User: What surface does this minibinder cover on the coiled coil domain-containing protein from Pseudomonadota?

Target sequence: MTDKNAYIEKAKAKIDEWNAEIDKMKAQVDEADADAKIEAQKQLDEAREQRDEAEAKLKELREASDDAWDDMKAGFDKAWDSISGAFDNAMSRFK

Starting binder: SRVEEARIRIELITTMGRLMIILVRFKIRRDPNASGSARRAFRAFERAVDESERELRRMLRELQ

Predicted complex (target, then binder):
Amino acid sequence: MTDKNAYIEKAKAKIDEWNAEIDKMKAQVDEADADAKIEAQKQLDEAREQRDEAEAKLKELREASDDAWDDMKAGFDKAWDSISGAFDNAMSRFK
Amino acid sequence: SRVEEARIRIELITTMGRLMIILVRFKIRRDPNASGSARRAFRAFERAVDESERELRRMLRELQ
Repeated sequence: MTDKNAYIEKAKAKIDEWNAEIDKMKAQVDEADADAKIEAQKQLDEAREQRDEAEAKLKELREASDDAWDDMKAGFDKAWDSISGAFDNAMSRFK
Repeated sequence: SRVEEARIRIELITTMGRLMIILVRFKIRRDPNASGSARRAFRAFERAVDESERELRRMLRELQ
């Protein structure tokens, strides 16, 4: 399995997880009172926008035939681990 | 090209990081009991995303 394919699969799995989180956000927006609903809807719209952009970039990466430098591959893995770990830690503070 | 593929991967990581920031920020704002530890974890997360992006862009510049 190529490094690019492993990276793509990790990213896809995380996007799928975030689609579930976005669904939870929508439920909370629907339940928000009038004062909170406008801000919550704006945050939901922003989340969907970033999700759509991530999916578009993932598609671009799947369609690219080139390969990254080996030195960059290690950097991508480190960045992914750092970001994912920090996200999991932050989310563990909530339910 | 390798440059374009690397740039796409950096943009993907950065976009995913921004989405995650939005998700955590939403939870903090909706939790009336959000504590200092939750806010510290969120700030650490924001820093991790920013530092990772800066490091990746530095590496791309150095390899070109």

Advisor: Its two helices cover a long, largely hydrophobic strip of the target's helices, running from Trp69 and Phe76 past Trp18 and Ile83 to Phe87 and Phe94, with polar residues such as Gln50 and Glu60 along the edge. All structures and outcomes here are computational estimates, and none has been measured.

User: How does I8D+S52V compare with the start, our first incumbent?

Advisor: Binder Ile8 rests against target Glu60 and Leu61, and binder Ser52 against target Ala79 and Ile83. This candidate ranks far lower. Valine keeps serine's partners, but aspartate loses the packing and puts a negative charge beside Glu60. That is the likelier cause, though the substitutions are not separated.

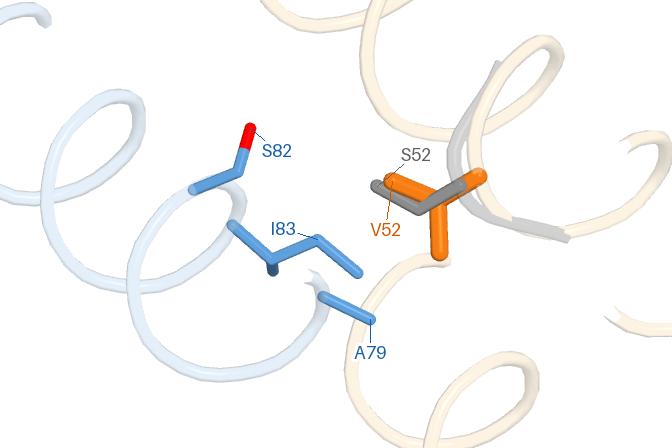
S52V near target Ala79 and Ile83, with the old side chain gray, the new one orange and target residues blue. These views use one predicted model apiece and draw its polar contacts as dashes; the text goes by what most predictions agree on, which may be fewer bonds.

User: What about M16K?

Advisor: Met16, in the binder's first helix, nestles among target Ala11, Lys14, Trp18 and Trp80. Predicted affinity is lower. Lysine keeps both tryptophans and hydrogen bonds to target Ser84 and the Trp80 backbone, but leaves Ala11 and Lys14. The new bonds probably cannot repay the cost of burying a charge.

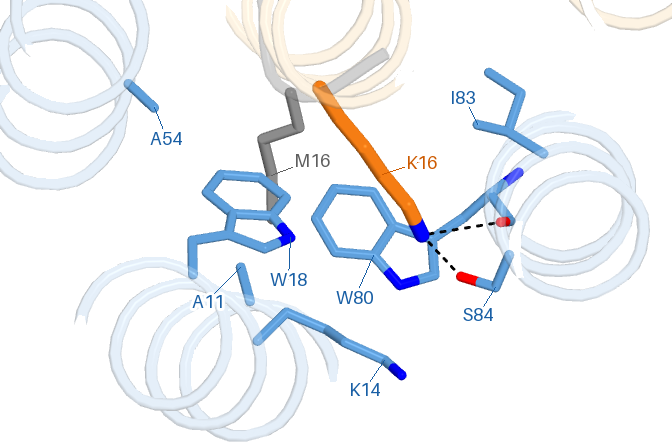
M16K among target Trp18, Trp80 and Ser84.

User: And I10M+F45Y?

Advisor: Binder Ile10 touches target Met72 and Phe76, while Phe45, on the binder's second helix, meets target Ile83, Ala86 and Phe87. The pair is predicted to bind worse. Methionine only grazes Phe76 and tyrosine retains just Ala86, so thinner hydrophobic packing at either site could be responsible.

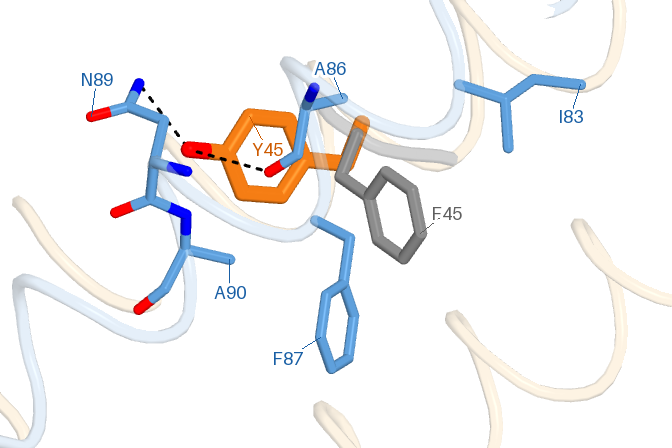
F45Y beside target Ile83, Ala86 and Phe87.

User: What happens with R9N+V24A?

Advisor: Binder Arg9 forms a salt bridge with target Asp3 and contacts Tyr7, Leu61 and Phe76. Binder Val24 sits against target Phe87, Ala90 and Met91. The ranking is about the same, so the incumbent stays. Asparagine loses the salt bridge but hydrogen bonds to Tyr7, and alanine gives up most of valine's contact. The effects may be small or may cancel.

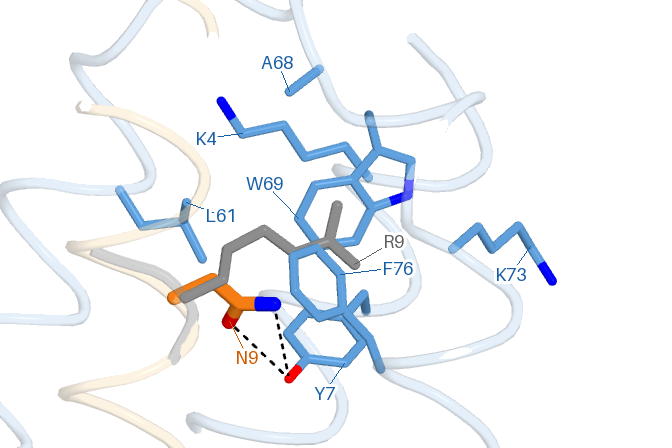
R9N with target Tyr7, Leu61, Trp69 and Phe76.

User: How does I22T+R29D fare?

Advisor: Binder Ile22 lies against target Glu46 and Ala47, and binder Arg29 makes a salt bridge with target Glu39. The candidate ranks higher and becomes the incumbent. Threonine preserves the packing and adds a hydrogen bond to target Gln50, while aspartate bonds to target Gln43. Together they may suit this polar edge well enough to offset a like charge near Glu39.

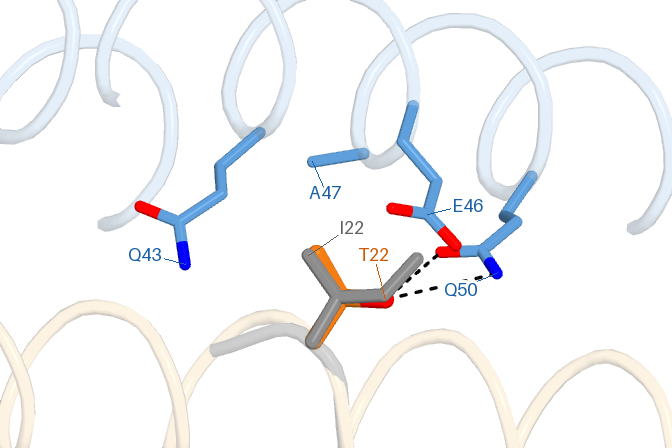
I22T beside target Glu46, Ala47 and Gln50.

User: What does T22N+R30V do?

Advisor: Binder Thr22 has the packing and hydrogen bond just described, whereas binder Arg30 only brushes target Gln28 and Ala36. Predicted affinity drops. Asparagine still bonds to target Gln50 but loses Glu46 and Ala47, and valine remains peripheral. This suggests that the hydrogen bond cannot replace a snug fit.

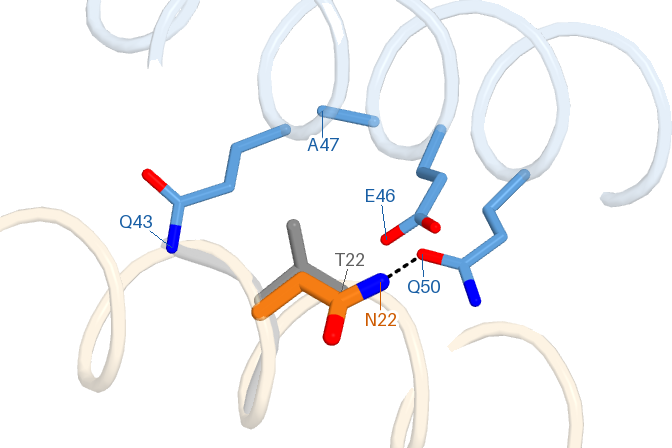
T22N near target Glu46, Ala47 and Gln50.

User: And L19Q+D29N?

Advisor: Binder Leu19 contacts target Trp18, Ala47, Gln50 and Arg51, and binder Asp29 bonds to target Gln43. Predicted binding is essentially unchanged, and neither substitution is kept. Glutamine stays against Trp18 and Gln50 and hydrogen bonds to the Ala47 backbone. Asparagine sheds both the Gln43 bond and the repulsion from target Glu39, plausibly an even trade.

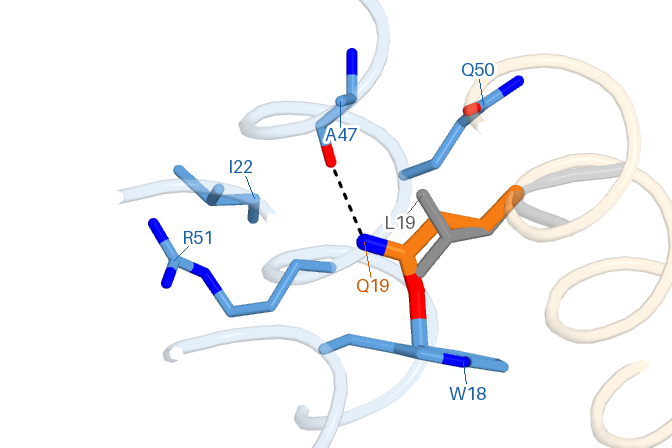
L19Q among target Trp18, Ala47 and Gln50.

User: What about I28L+A41E?

Advisor: Binder Ile28 leans on target Phe94, and binder Ala41 on target Ala90. This ranks about level with the incumbent, which stays. Leucine maintains the Phe94 contact, while glutamate leaves Ala90 and skims target Asn89, perhaps keeping its charge in water.

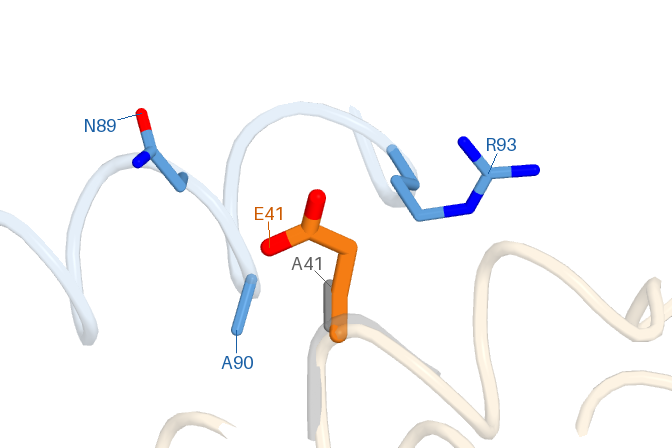
A41E near target Asn89, Ala90 and Arg93.

User: How does V24A+K27S compare?

Advisor: Binder Val24 meets target Phe87, Ala90 and Met91, and binder Lys27 lies along target Met91 and Phe94. The candidate is predicted to bind worse. Alanine scarcely reaches Met91, and serine keeps only Phe94. Since V24A is tolerated alongside R9N, the cost may come from losing lysine's long carbon chain or from shortening both neighbors together.

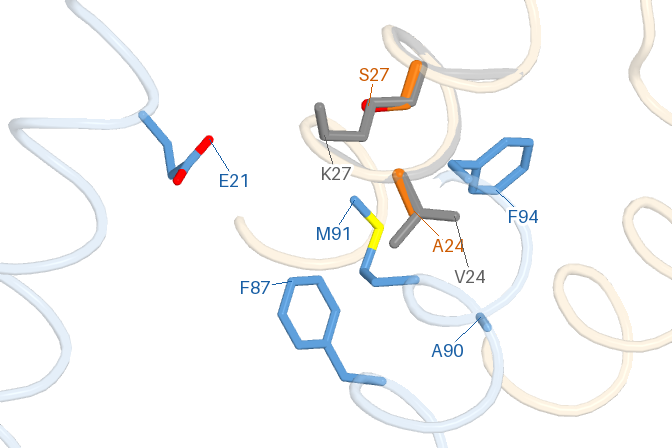
V24A+K27S facing target Phe87, Met91 and Phe94.

User: What happens with I8Y+V49A?

Advisor: Binder Ile8 contacts target Glu60 and Leu61, and binder Val49 contacts target Ile83. The pair ranks lower. Tyrosine meets target Ala64 instead, and alanine hardly reaches Ile83. Either loss could matter, although both replacements of Ile8 forfeit the same packing, hinting that its shape fits there.

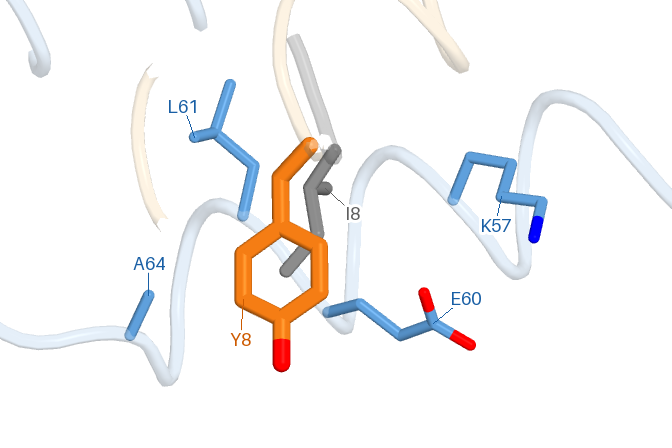
I8Y beside target Glu60, Leu61 and Ala64.

User: And E5P?

Advisor: Glu5, near the beginning of the binder's first helix, touches target Leu61, Ala64 and Ala68 in the incumbent. Predicted affinity is higher, so the substitution is carried forward. Proline makes only glancing contact with Leu61 and the adjoining target loop, which does not explain the gain. Elsewhere, binder Arg2 gains a salt bridge to target Asp71, and binder Arg9 and Ile13 reach target Trp69 and Trp80, respectively. Proline is often tolerated in a helix's first turn and may help this end settle differently.

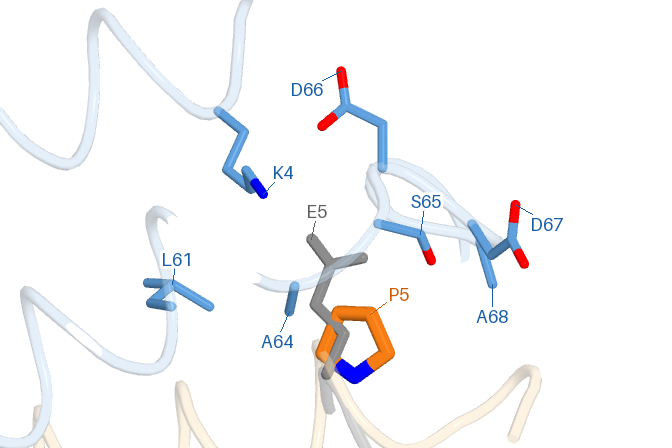
E5P near target Leu61, Ala64, Ser65 and Asp67.

User: What does R9P+K27L do?

Advisor: Binder Arg9 now lies against target Tyr7, Trp69 and Phe76, and binder Lys27 against target Met91 and Phe94. This is predicted to bind far worse. Both replacements keep those partners, so their contacts offer little explanation. Proline lacks a backbone amide hydrogen and may disrupt the helix this far in, though leucine could contribute too.

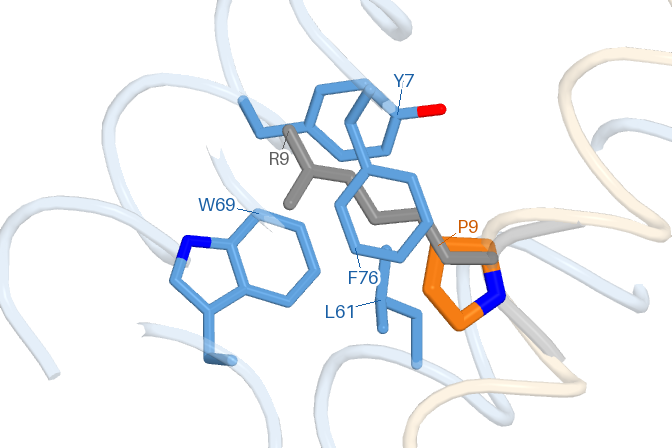
R9P among target Tyr7, Trp69 and Phe76.

User: How about T15H+R30H?

Advisor: Binder Thr15 touches target Gln50, Glu53 and Ala54, while binder Arg30 grazes target Gln28 and Ala40. The ranking hardly moves, and the incumbent stands. Binder His15 hydrogen bonds to Gln50 as binder Thr22 loses its own bond there, possibly an even exchange. Binder His30 settles against Ala40.

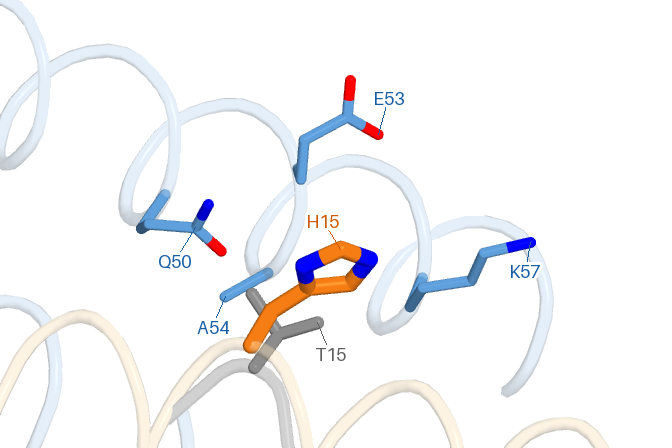
T15H beside target Gln50, Glu53 and Ala54.

User: And R9W+M16L?

Advisor: Binder Arg9 contacts target Tyr7, Trp69 and Phe76, and binder Met16 contacts target Ala11, Trp18 and Trp80. The candidate ranks lower. Tryptophan adds target Lys4, Ile8 and Leu61, while leucine exchanges Ala11 for target Ile15 and Ala54. These broader contacts do not explain the decline, but the bulky ring or branched leucine may fit less comfortably than the flexible originals.

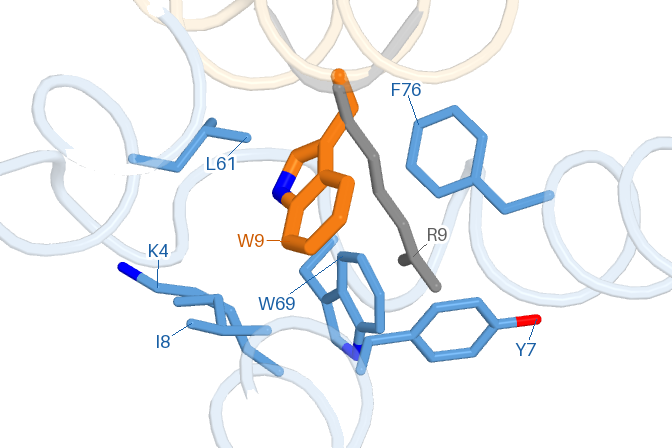
R9W with target Lys4, Tyr7, Trp69 and Phe76.

User: How does L19F+F45L fare?

Advisor: Binder Leu19 sits among target Trp18, Ala47, Gln50 and Arg51, and binder Phe45 against target Ile83, Ala86 and Phe87. The pair is predicted to bind better and becomes the incumbent. The new phenylalanine trades Arg51 for target Ile22, and the new leucine keeps Ala86 and Phe87. Binder Leu23 also shifts from target Trp18 to Met25, Phe87 and Met91. The hydrophobic center may be repacking favorably, but neither substitution can be credited alone.

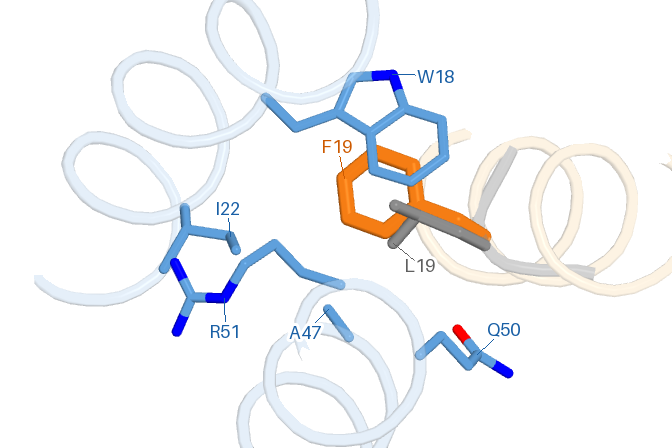
L19F among target Trp18, Ile22, Ala47 and Gln50.

User: What about F19E+R30N?

Advisor: Binder Phe19 touches target Trp18, Ile22, Ala47 and Gln50, while binder Arg30 skims target Gln28, Ala36 and Ala40. Predicted affinity is about the same, so the incumbent remains. Glutamate swaps Ile22 for target Arg51, whose positive charge may help accommodate it, and asparagine stays marginal. An aromatic ring therefore seems unnecessary at binder position 19.

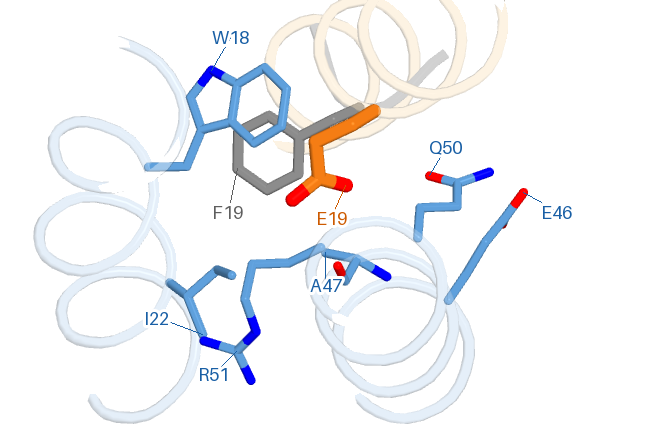
F19E near target Trp18, Gln50 and Arg51.

User: Which design ranks highest overall?

Advisor: The one carrying E5P+L19F+I22T+R29D+F45L. It is predicted to bind far better than the start, with a confidently modelled interface.

Its sequence is: SRVEPARIRIELITTMGRFMITLVRFKIDRDPNASGSARRAFRALERAVDESERELRRMLRELQ

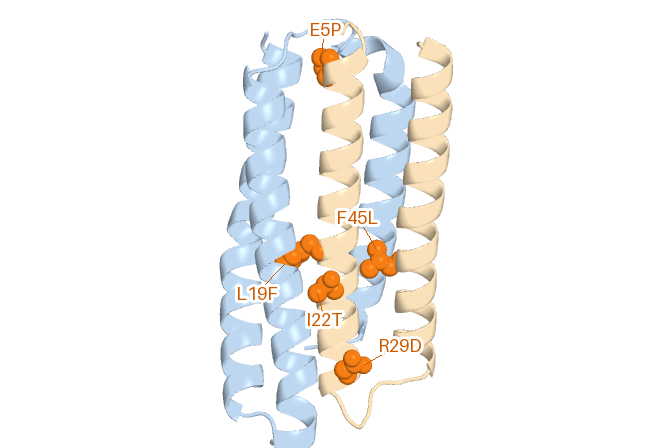
The whole final complex, with the target pale blue, the binder pale orange and side chains that differ from the start as orange spheres.

User: What does this target want from a binder?

Advisor: The predictions favor a continuous hydrophobic face. On the binder's first helix, that means aliphatic Ile8 against target Leu61, flexible, uncharged Met16 by target Trp18 and Trp80, and enough reach from binder Val24 and Lys27 to cover target Met91 and Phe94. On the second helix, binder Leu45 and Val49 cover target Phe87 and Ile83. Binder Ile13, Met20, Leu23, Phe26 and Leu56 also carry the modelled interface, though no candidate varies them.

Toward the edges, the favored binder has proline at position 5 and a threonine at 22 that both packs and hydrogen bonds. Binder positions 15, 19, 29, 30 and 41 appear tolerant.

The predictions argue against lysine at binder position 16. Less directly, because the substitutions come in pairs, they also disfavor aspartate or tyrosine at 8, proline or tryptophan at 9, asparagine at 22, tyrosine at 45, and shortening 24 and 27 together.